The starting design is a 126-residue nanobody that sets all three CDR loops against a tetratricopeptide repeat protein from an Acidobacteriota bacterium. Every structure and binding effect described here is computed, and none has been measured.

Target sequence: MSHEKHYEKGMEHFAEDQLELAIEELKQALEANPEFGDALHALTMCYYHHGDLDQALEYGKRFRDQEPSNPLAYTSLSMIYNAKGMVPEAEEMGAKAKSAEQSDGSEH

Starting nanobody: QVQLVESGGGLVQAGDSLRLSCAASGRTSILGIMAWFRQAPGKEREFVAAIITYDGSTYYADSVRGRFTISKDNAKNTVNLRMNSLKSEDTAIYYCAAGFMFSWNQRGSADGYHYWGQGTQVTVSS

Numbering runs sequentially along each chain, without an antibody scheme. In CDR3, Phe100, Met101, Phe102 and Trp104 cover a largely nonpolar helical surface that includes the target's Met11, Phe14, Met45 and Leu72. In CDR2, Tyr54 lies against the target's Thr75, Ser78 and Met79 and hydrogen-bonds to Ser78 and Asn82. Arg27 in CDR1 and Arg107 in CDR3 form salt bridges with the target's Asp17 and Asp104, respectively. All replacements are in the nanobody.

## Mutant 1: positions 54 and 102

Tyr54→His/Phe102→Tyr is predicted to weaken binding relative to the starting design. The mutant cannot be placed reliably on the target, so its contacts are unknown. Histidine may fall short of Tyr54's hydrogen-bond partners, while Tyr102 would bring a hydroxyl near the target's nonpolar Met11, Phe14 and Met45. Either could be responsible.

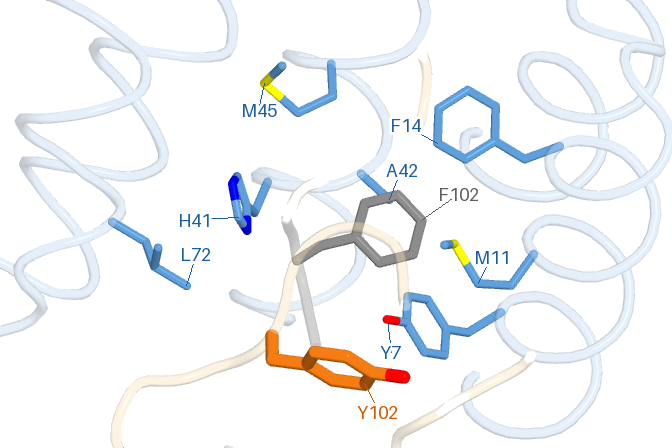
Phe102→Tyr, with the old side chain in gray, the new in orange and target residues, including Met11, Phe14 and Met45, in blue. Throughout, dashed lines are the polar contacts of just the one model drawn; the text follows the consensus of the predictions, so the two can differ.

## Mutant 2: positions 54 and 105

Tyr54→Gln/Asn105→Val is computed to be unfavorable, and no dependable binding mode emerges. Glutamine can hydrogen-bond but has no ring to lay against the target's Thr75 and Met79. Valine cannot reproduce the hydrogen bond from CDR3's Asn105 to the target's Asn70.

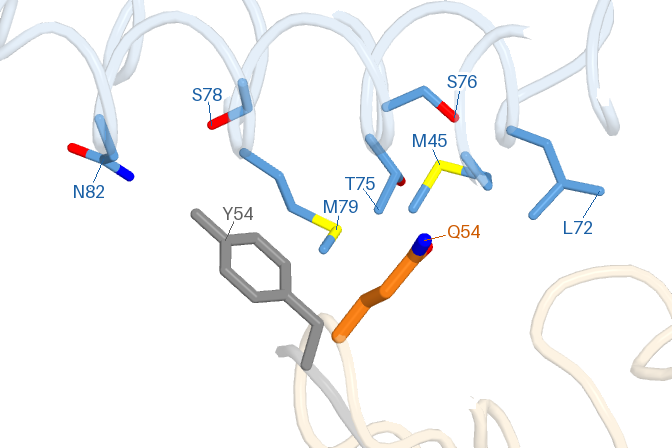
Tyr54→Gln beside the target's Thr75, Ser78, Met79 and Asn82.

## Mutant 3: positions 102 and 104

Phe102→Tyr/Trp104→Tyr is also predicted to weaken binding, with an uncertain placement. Both CDR3 positions stay aromatic, yet one gains a hydroxyl and the other loses some of the ring surface available to the target's Leu72. Tyr102 has now appeared in two weaker mutants, though never alone.

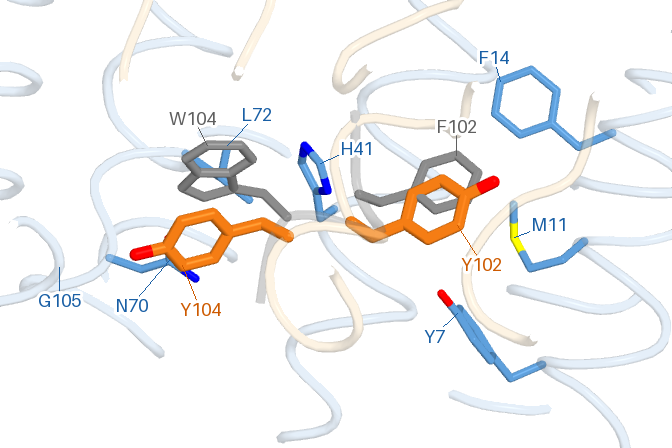
Phe102→Tyr/Trp104→Tyr near the target's Met11, Phe14, His41 and Leu72.

## Mutant 4: positions 29 and 101

Ser29→Thr/Met101→Leu is predicted to strengthen binding greatly. In CDR1, threonine only grazes the target's His49, as serine did. Met101 reached the target's His41, Met45, Leu72 and Thr75, whereas leucine keeps just Met45 and Leu72. The nanobody's Ile30 gains contact with His49, while its Asn105 loses the bond to Asn70.

These contacts do not explain so large a gain, though the less flexible leucine may fit at a lower entropic cost. Both replacements carry forward into the best design so far.

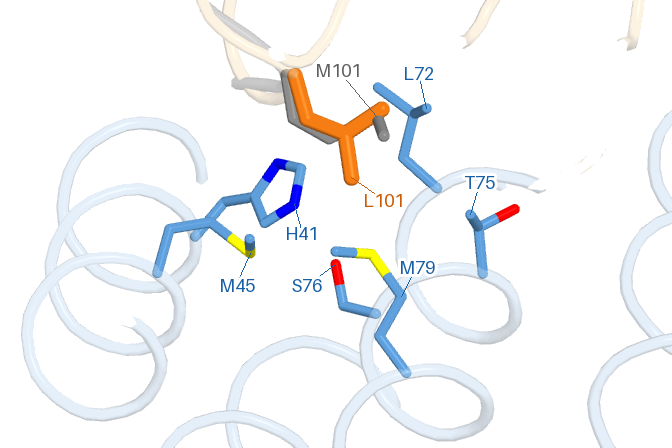
Met101→Leu among the target's His41, Met45, Leu72 and Thr75.

## Mutant 5: position 114

Against that new baseline, His114→Ile is computed to be unfavorable. This CDR3 histidine had no lasting target contact, and isoleucine merely brushes the target's Ala15. Meanwhile the nanobody's Ile30 loses contact with the target's Phe14, so the cost may be indirect, through a shift in the loops.

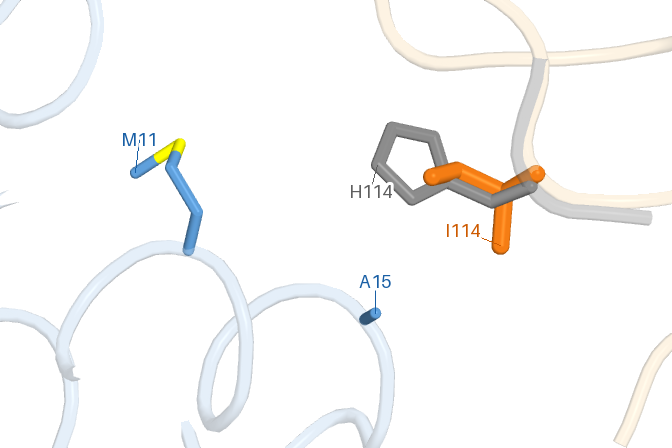
His114→Ile near the target's Met11 and Ala15.

## Mutant 6: positions 27 and 54

Arg27→Lys/Tyr54→Leu is predicted to weaken binding sharply, and the model settles on no clear arrangement. Lysine keeps the charge that pairs with the target's Asp17, but offers less reach and fewer hydrogen-bond donors. Leucine could still meet the target's Met79, but cannot hydrogen-bond to Ser78.

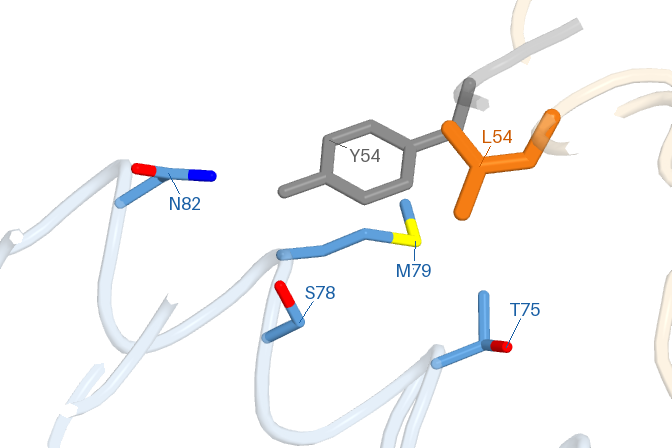
Tyr54→Leu beside the target's Thr75, Ser78, Met79 and Asn82.

## Mutant 7: position 108

Gly108→Phe is computed to be favorable. Glycine made no steady contact from this CDR3 position, and the new ring only skims the target's Ser106. However, the nanobody's Trp104 now also rests against the target's Glu101. Replacing a flexible glycine may steady the loop and help its neighbors engage. Phe108 joins the best design so far.

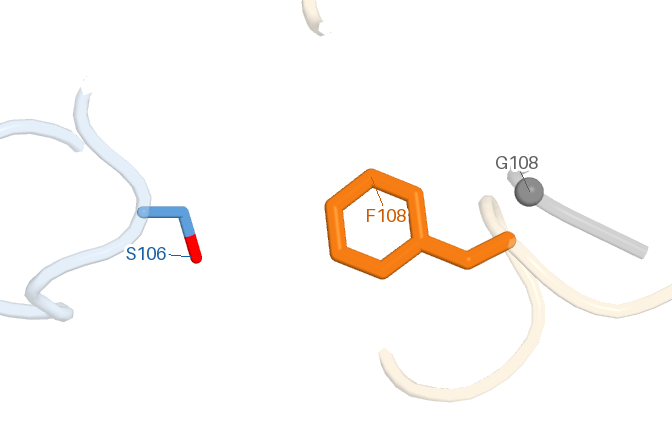
Gly108→Phe next to the target's Ser106.

## Mutant 8: positions 27 and 102

For Arg27→Tyr/Phe102→Trp, the computed effect is strongly unfavorable. Tyrosine still touches the target's Asp17 but cannot form the salt bridge. Tryptophan occupies the same site as Phe102, yet the backbone hydrogen bond to the target's His41 disappears. The nanobody's Ser103 and Arg107 also lose their bonds to the target's Asp38 and Asp104. The larger ring may displace CDR3, although the lost charge could matter as much.

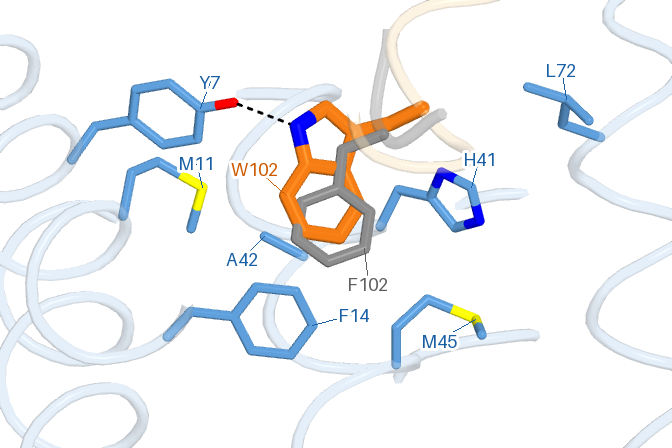
Phe102→Trp among the target's Met11, Phe14, His41, Ala42 and Met45.

## Mutant 9: positions 100 and 101

Phe100→Val/Leu101→Asn is predicted to weaken binding by a wide margin. Valine retains contact with the target's Phe14 and Ala15. Asparagine leaves the target's Leu72 for Phe14, His41 and Ala42, and hydrogen-bonds to His41. The nanobody's Phe102 in turn loses Met11 and Phe14 and meets Leu72. The loop seems to have slipped, and a new hydrogen bond probably cannot repay that disruption.

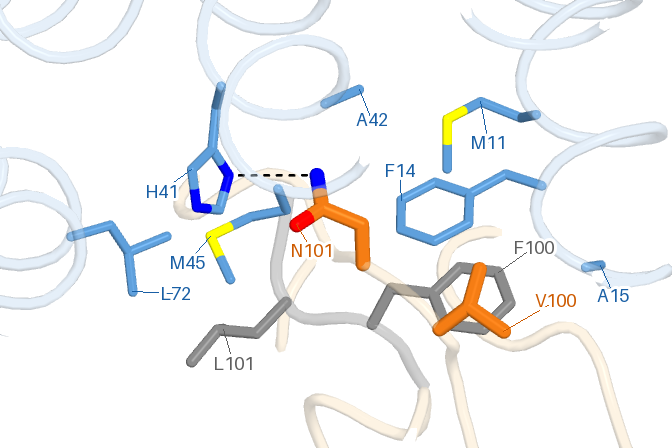
Phe100→Val/Leu101→Asn near the target's Phe14, Ala15, His41 and Leu72.

## Mutant 10: positions 101 and 102

Leu101→Phe/Phe102→Tyr is computed to be very unfavorable, and its position on the target is unresolved. Phenylalanine may crowd the space beside the target's Leu72, and Tyr102 again adds a hydroxyl to a mostly nonpolar site. Their effects cannot be separated.

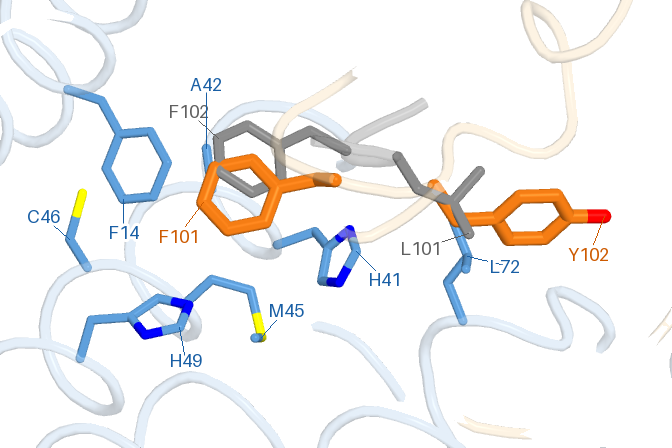
Leu101→Phe/Phe102→Tyr laid onto the earlier design's pose, near the target's Phe14, His41, Met45 and Leu72.

## Mutant 11: position 54

Tyr54→Ile is predicted to weaken binding severely, leaving no trustworthy model of the complex. This time the loss belongs to position 54 alone. Tyrosine lay against the target's Thr75 and Met79, and a short, branched side chain probably cannot cover that surface. With the histidine, glutamine and leucine mutants, this suggests a need for tyrosine's long aromatic shape, and perhaps its hydroxyl.

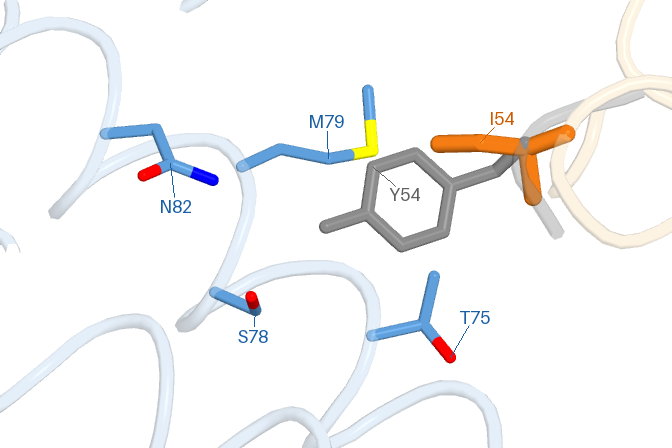
Tyr54→Ile beside the target's Thr75, Ser78, Met79 and Asn82.

## Mutant 12: positions 55 and 114

Asp55→Ser/His114→Arg is predicted to strengthen binding. In CDR2, Asp55 sat close to the target's Glu101, which shares its negative charge. Serine removes that pairing, and its backbone hydrogen-bonds to the target's Lys98. The neighboring Tyr54 gains contact with the target's Ser78, including a bond to its backbone.

Arg114 rests on the target's Ala15, as histidine had come to do, while the nanobody's Tyr115 loses its bond there. Relief of repulsion is a plausible cause, but arginine may also suit this acidic target. Both replacements enter the best design so far.

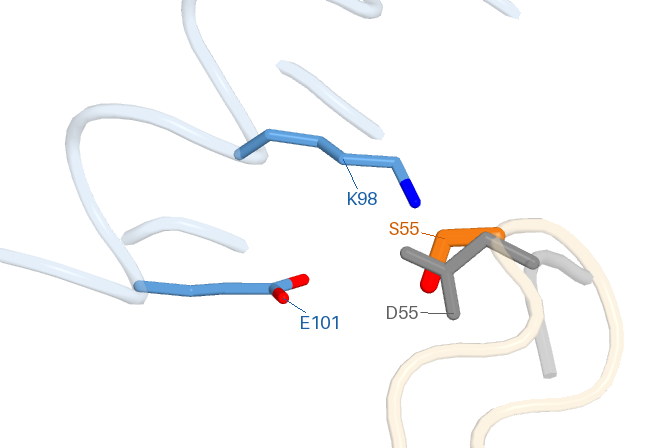
Asp55→Ser near the target's Lys98 and Glu101.

## Mutant 13: positions 52 and 104

Ile52→Phe/Trp104→Tyr is computed to be highly unfavorable. In CDR2, Ile52 scarcely reached the target's Glu101, and phenylalanine instead meets Leu72. Tyr104 keeps tryptophan's contacts with the target's Pro71, Leu72 and Asp104 but loses Glu101. The nanobody's Ile30 and Ser103 also let go of the target's His49 and Asp38. Either added bulk at 52 or a smaller ring at 104 could unsettle the fit.

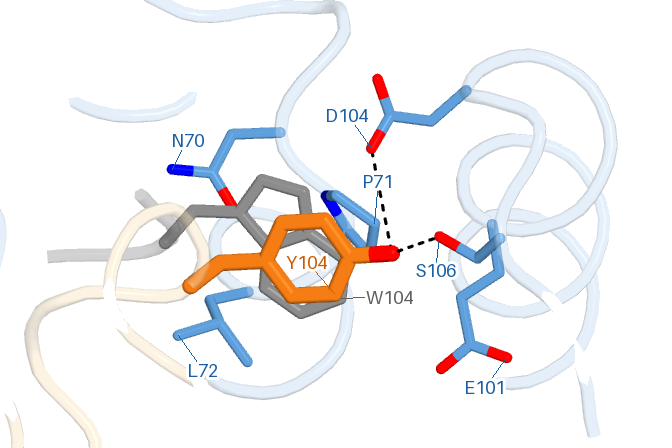
Trp104→Tyr near the target's Pro71, Leu72, Glu101 and Asp104.

## Mutant 14: position 30

Ile30→Val leaves predicted binding essentially unchanged. The smaller CDR1 side chain still meets the target's Phe14 and His49, so isoleucine's extra carbon appears dispensable. The nanobody's Arg114 gains a salt bridge to the target's Glu12 without a clear benefit, and Ile30 stays.

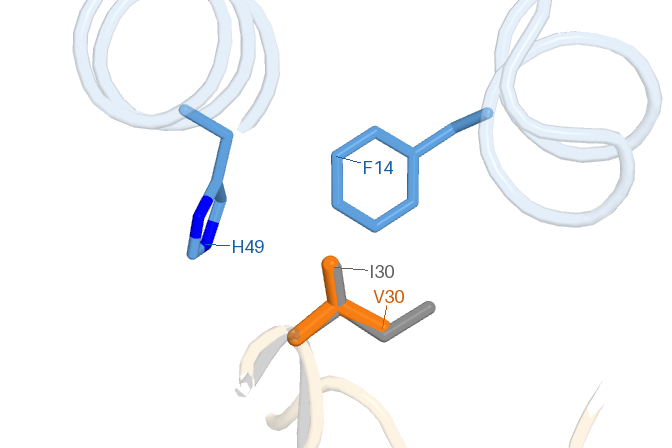
Ile30→Val beside the target's Phe14 and His49.

## Mutant 15: position 103

Ser103→Ile is predicted to weaken binding substantially. This CDR3 serine hydrogen-bonded to the target's Asp38, whereas isoleucine has no side-chain donor and hardly contacts it. Nearby, the nanobody's Leu101 trades the target's Leu72 for Met11 and Ala42, and Phe102 loses Met11. The small polar residue probably helps hold its hydrophobic neighbors in register.

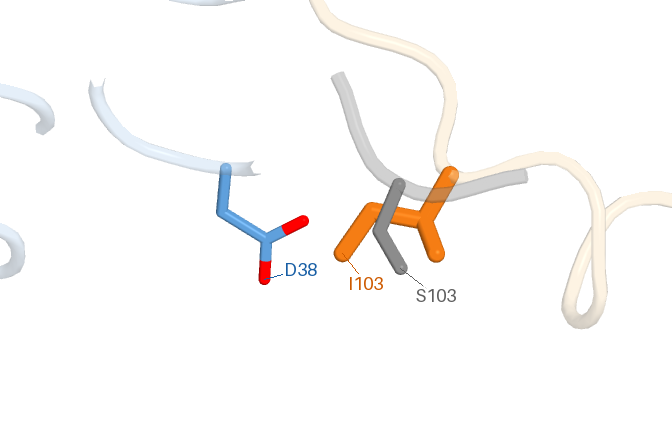
Ser103→Ile next to the target's Asp38.

## Mutant 16: positions 29 and 30

Thr29→Ser/Ile30→Val is computed to be about neutral and is not carried forward. Serine grazes the target's His49 as threonine did, and valine keeps Phe14 and His49. Since valine alone was also neutral, restoring serine appears to cost little. That points to Leu101 as the likelier source of the gain in mutant 4.

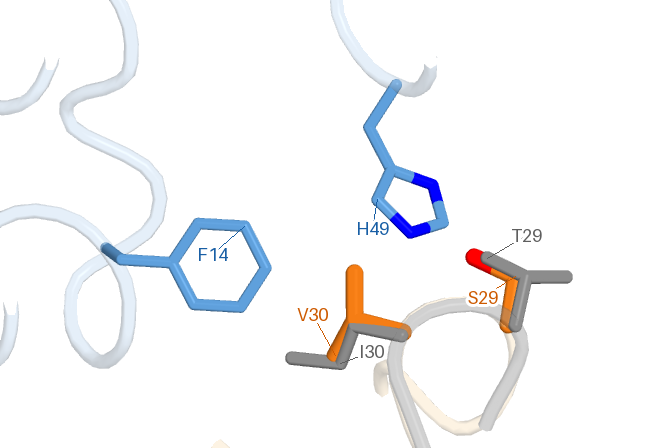
Thr29→Ser/Ile30→Val near the target's Phe14 and His49.

## The final design

The best design overall is mutant 12, which carries Ser29→Thr/Asp55→Ser/Met101→Leu/Gly108→Phe/His114→Arg. It is predicted to bind far more strongly than the start, with a confidently modelled interface.

Final nanobody: QVQLVESGGGLVQAGDSLRLSCAASGRTTILGIMAWFRQAPGKEREFVAAIITYSGSTYYADSVRGRFTISKDNAKNTVNLRMNSLKSEDTAIYYCAAGFLFSWNQRFSADGYRYWGQGTQVTVSS

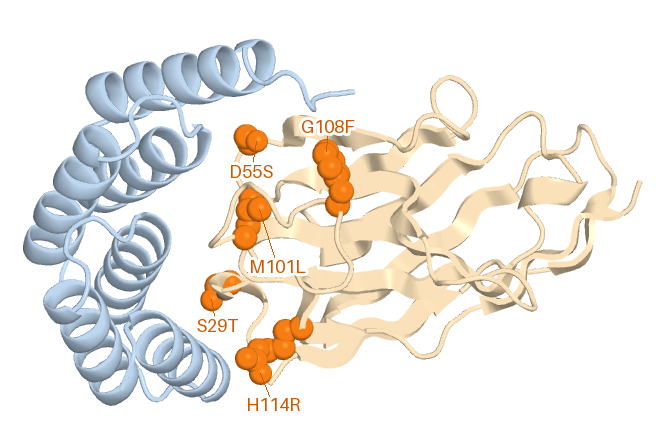
The whole final complex, with the target in pale blue, the nanobody in pale orange and side chains that differ from the start as orange spheres.

## What this target wants

The predictions favor a closely fitted hydrophobic CDR3: Phe100 against the target's Phe14 and Ala15, Leu101 against Leu72, Phe102 among Met11, Phe14, Ala42 and Met45, and Trp104 over Pro71, Leu72 and Glu101. Mutants that resize these rings or add polarity here all fare worse, though each carries two replacements.

Around that core, they favor Tyr54 along the target's Thr75 to Asn82 stretch and a small hydrogen-bond donor at 103 for the target's Asp38, both supported by single replacements. Arginines at 27 and 107 complement the target's Asp17 and Asp104, and neutral serine at 55 suits the neighborhood of its Glu101. Phenylalanine is preferred to glycine at 108, while 29 accepts serine or threonine and 30 accepts valine or isoleucine.

The predictions argue against an aliphatic residue at 54, isoleucine at 103 or 114, and probably an acid at 55. They also discourage gaining a new contact at the price of shifting the CDR3 core.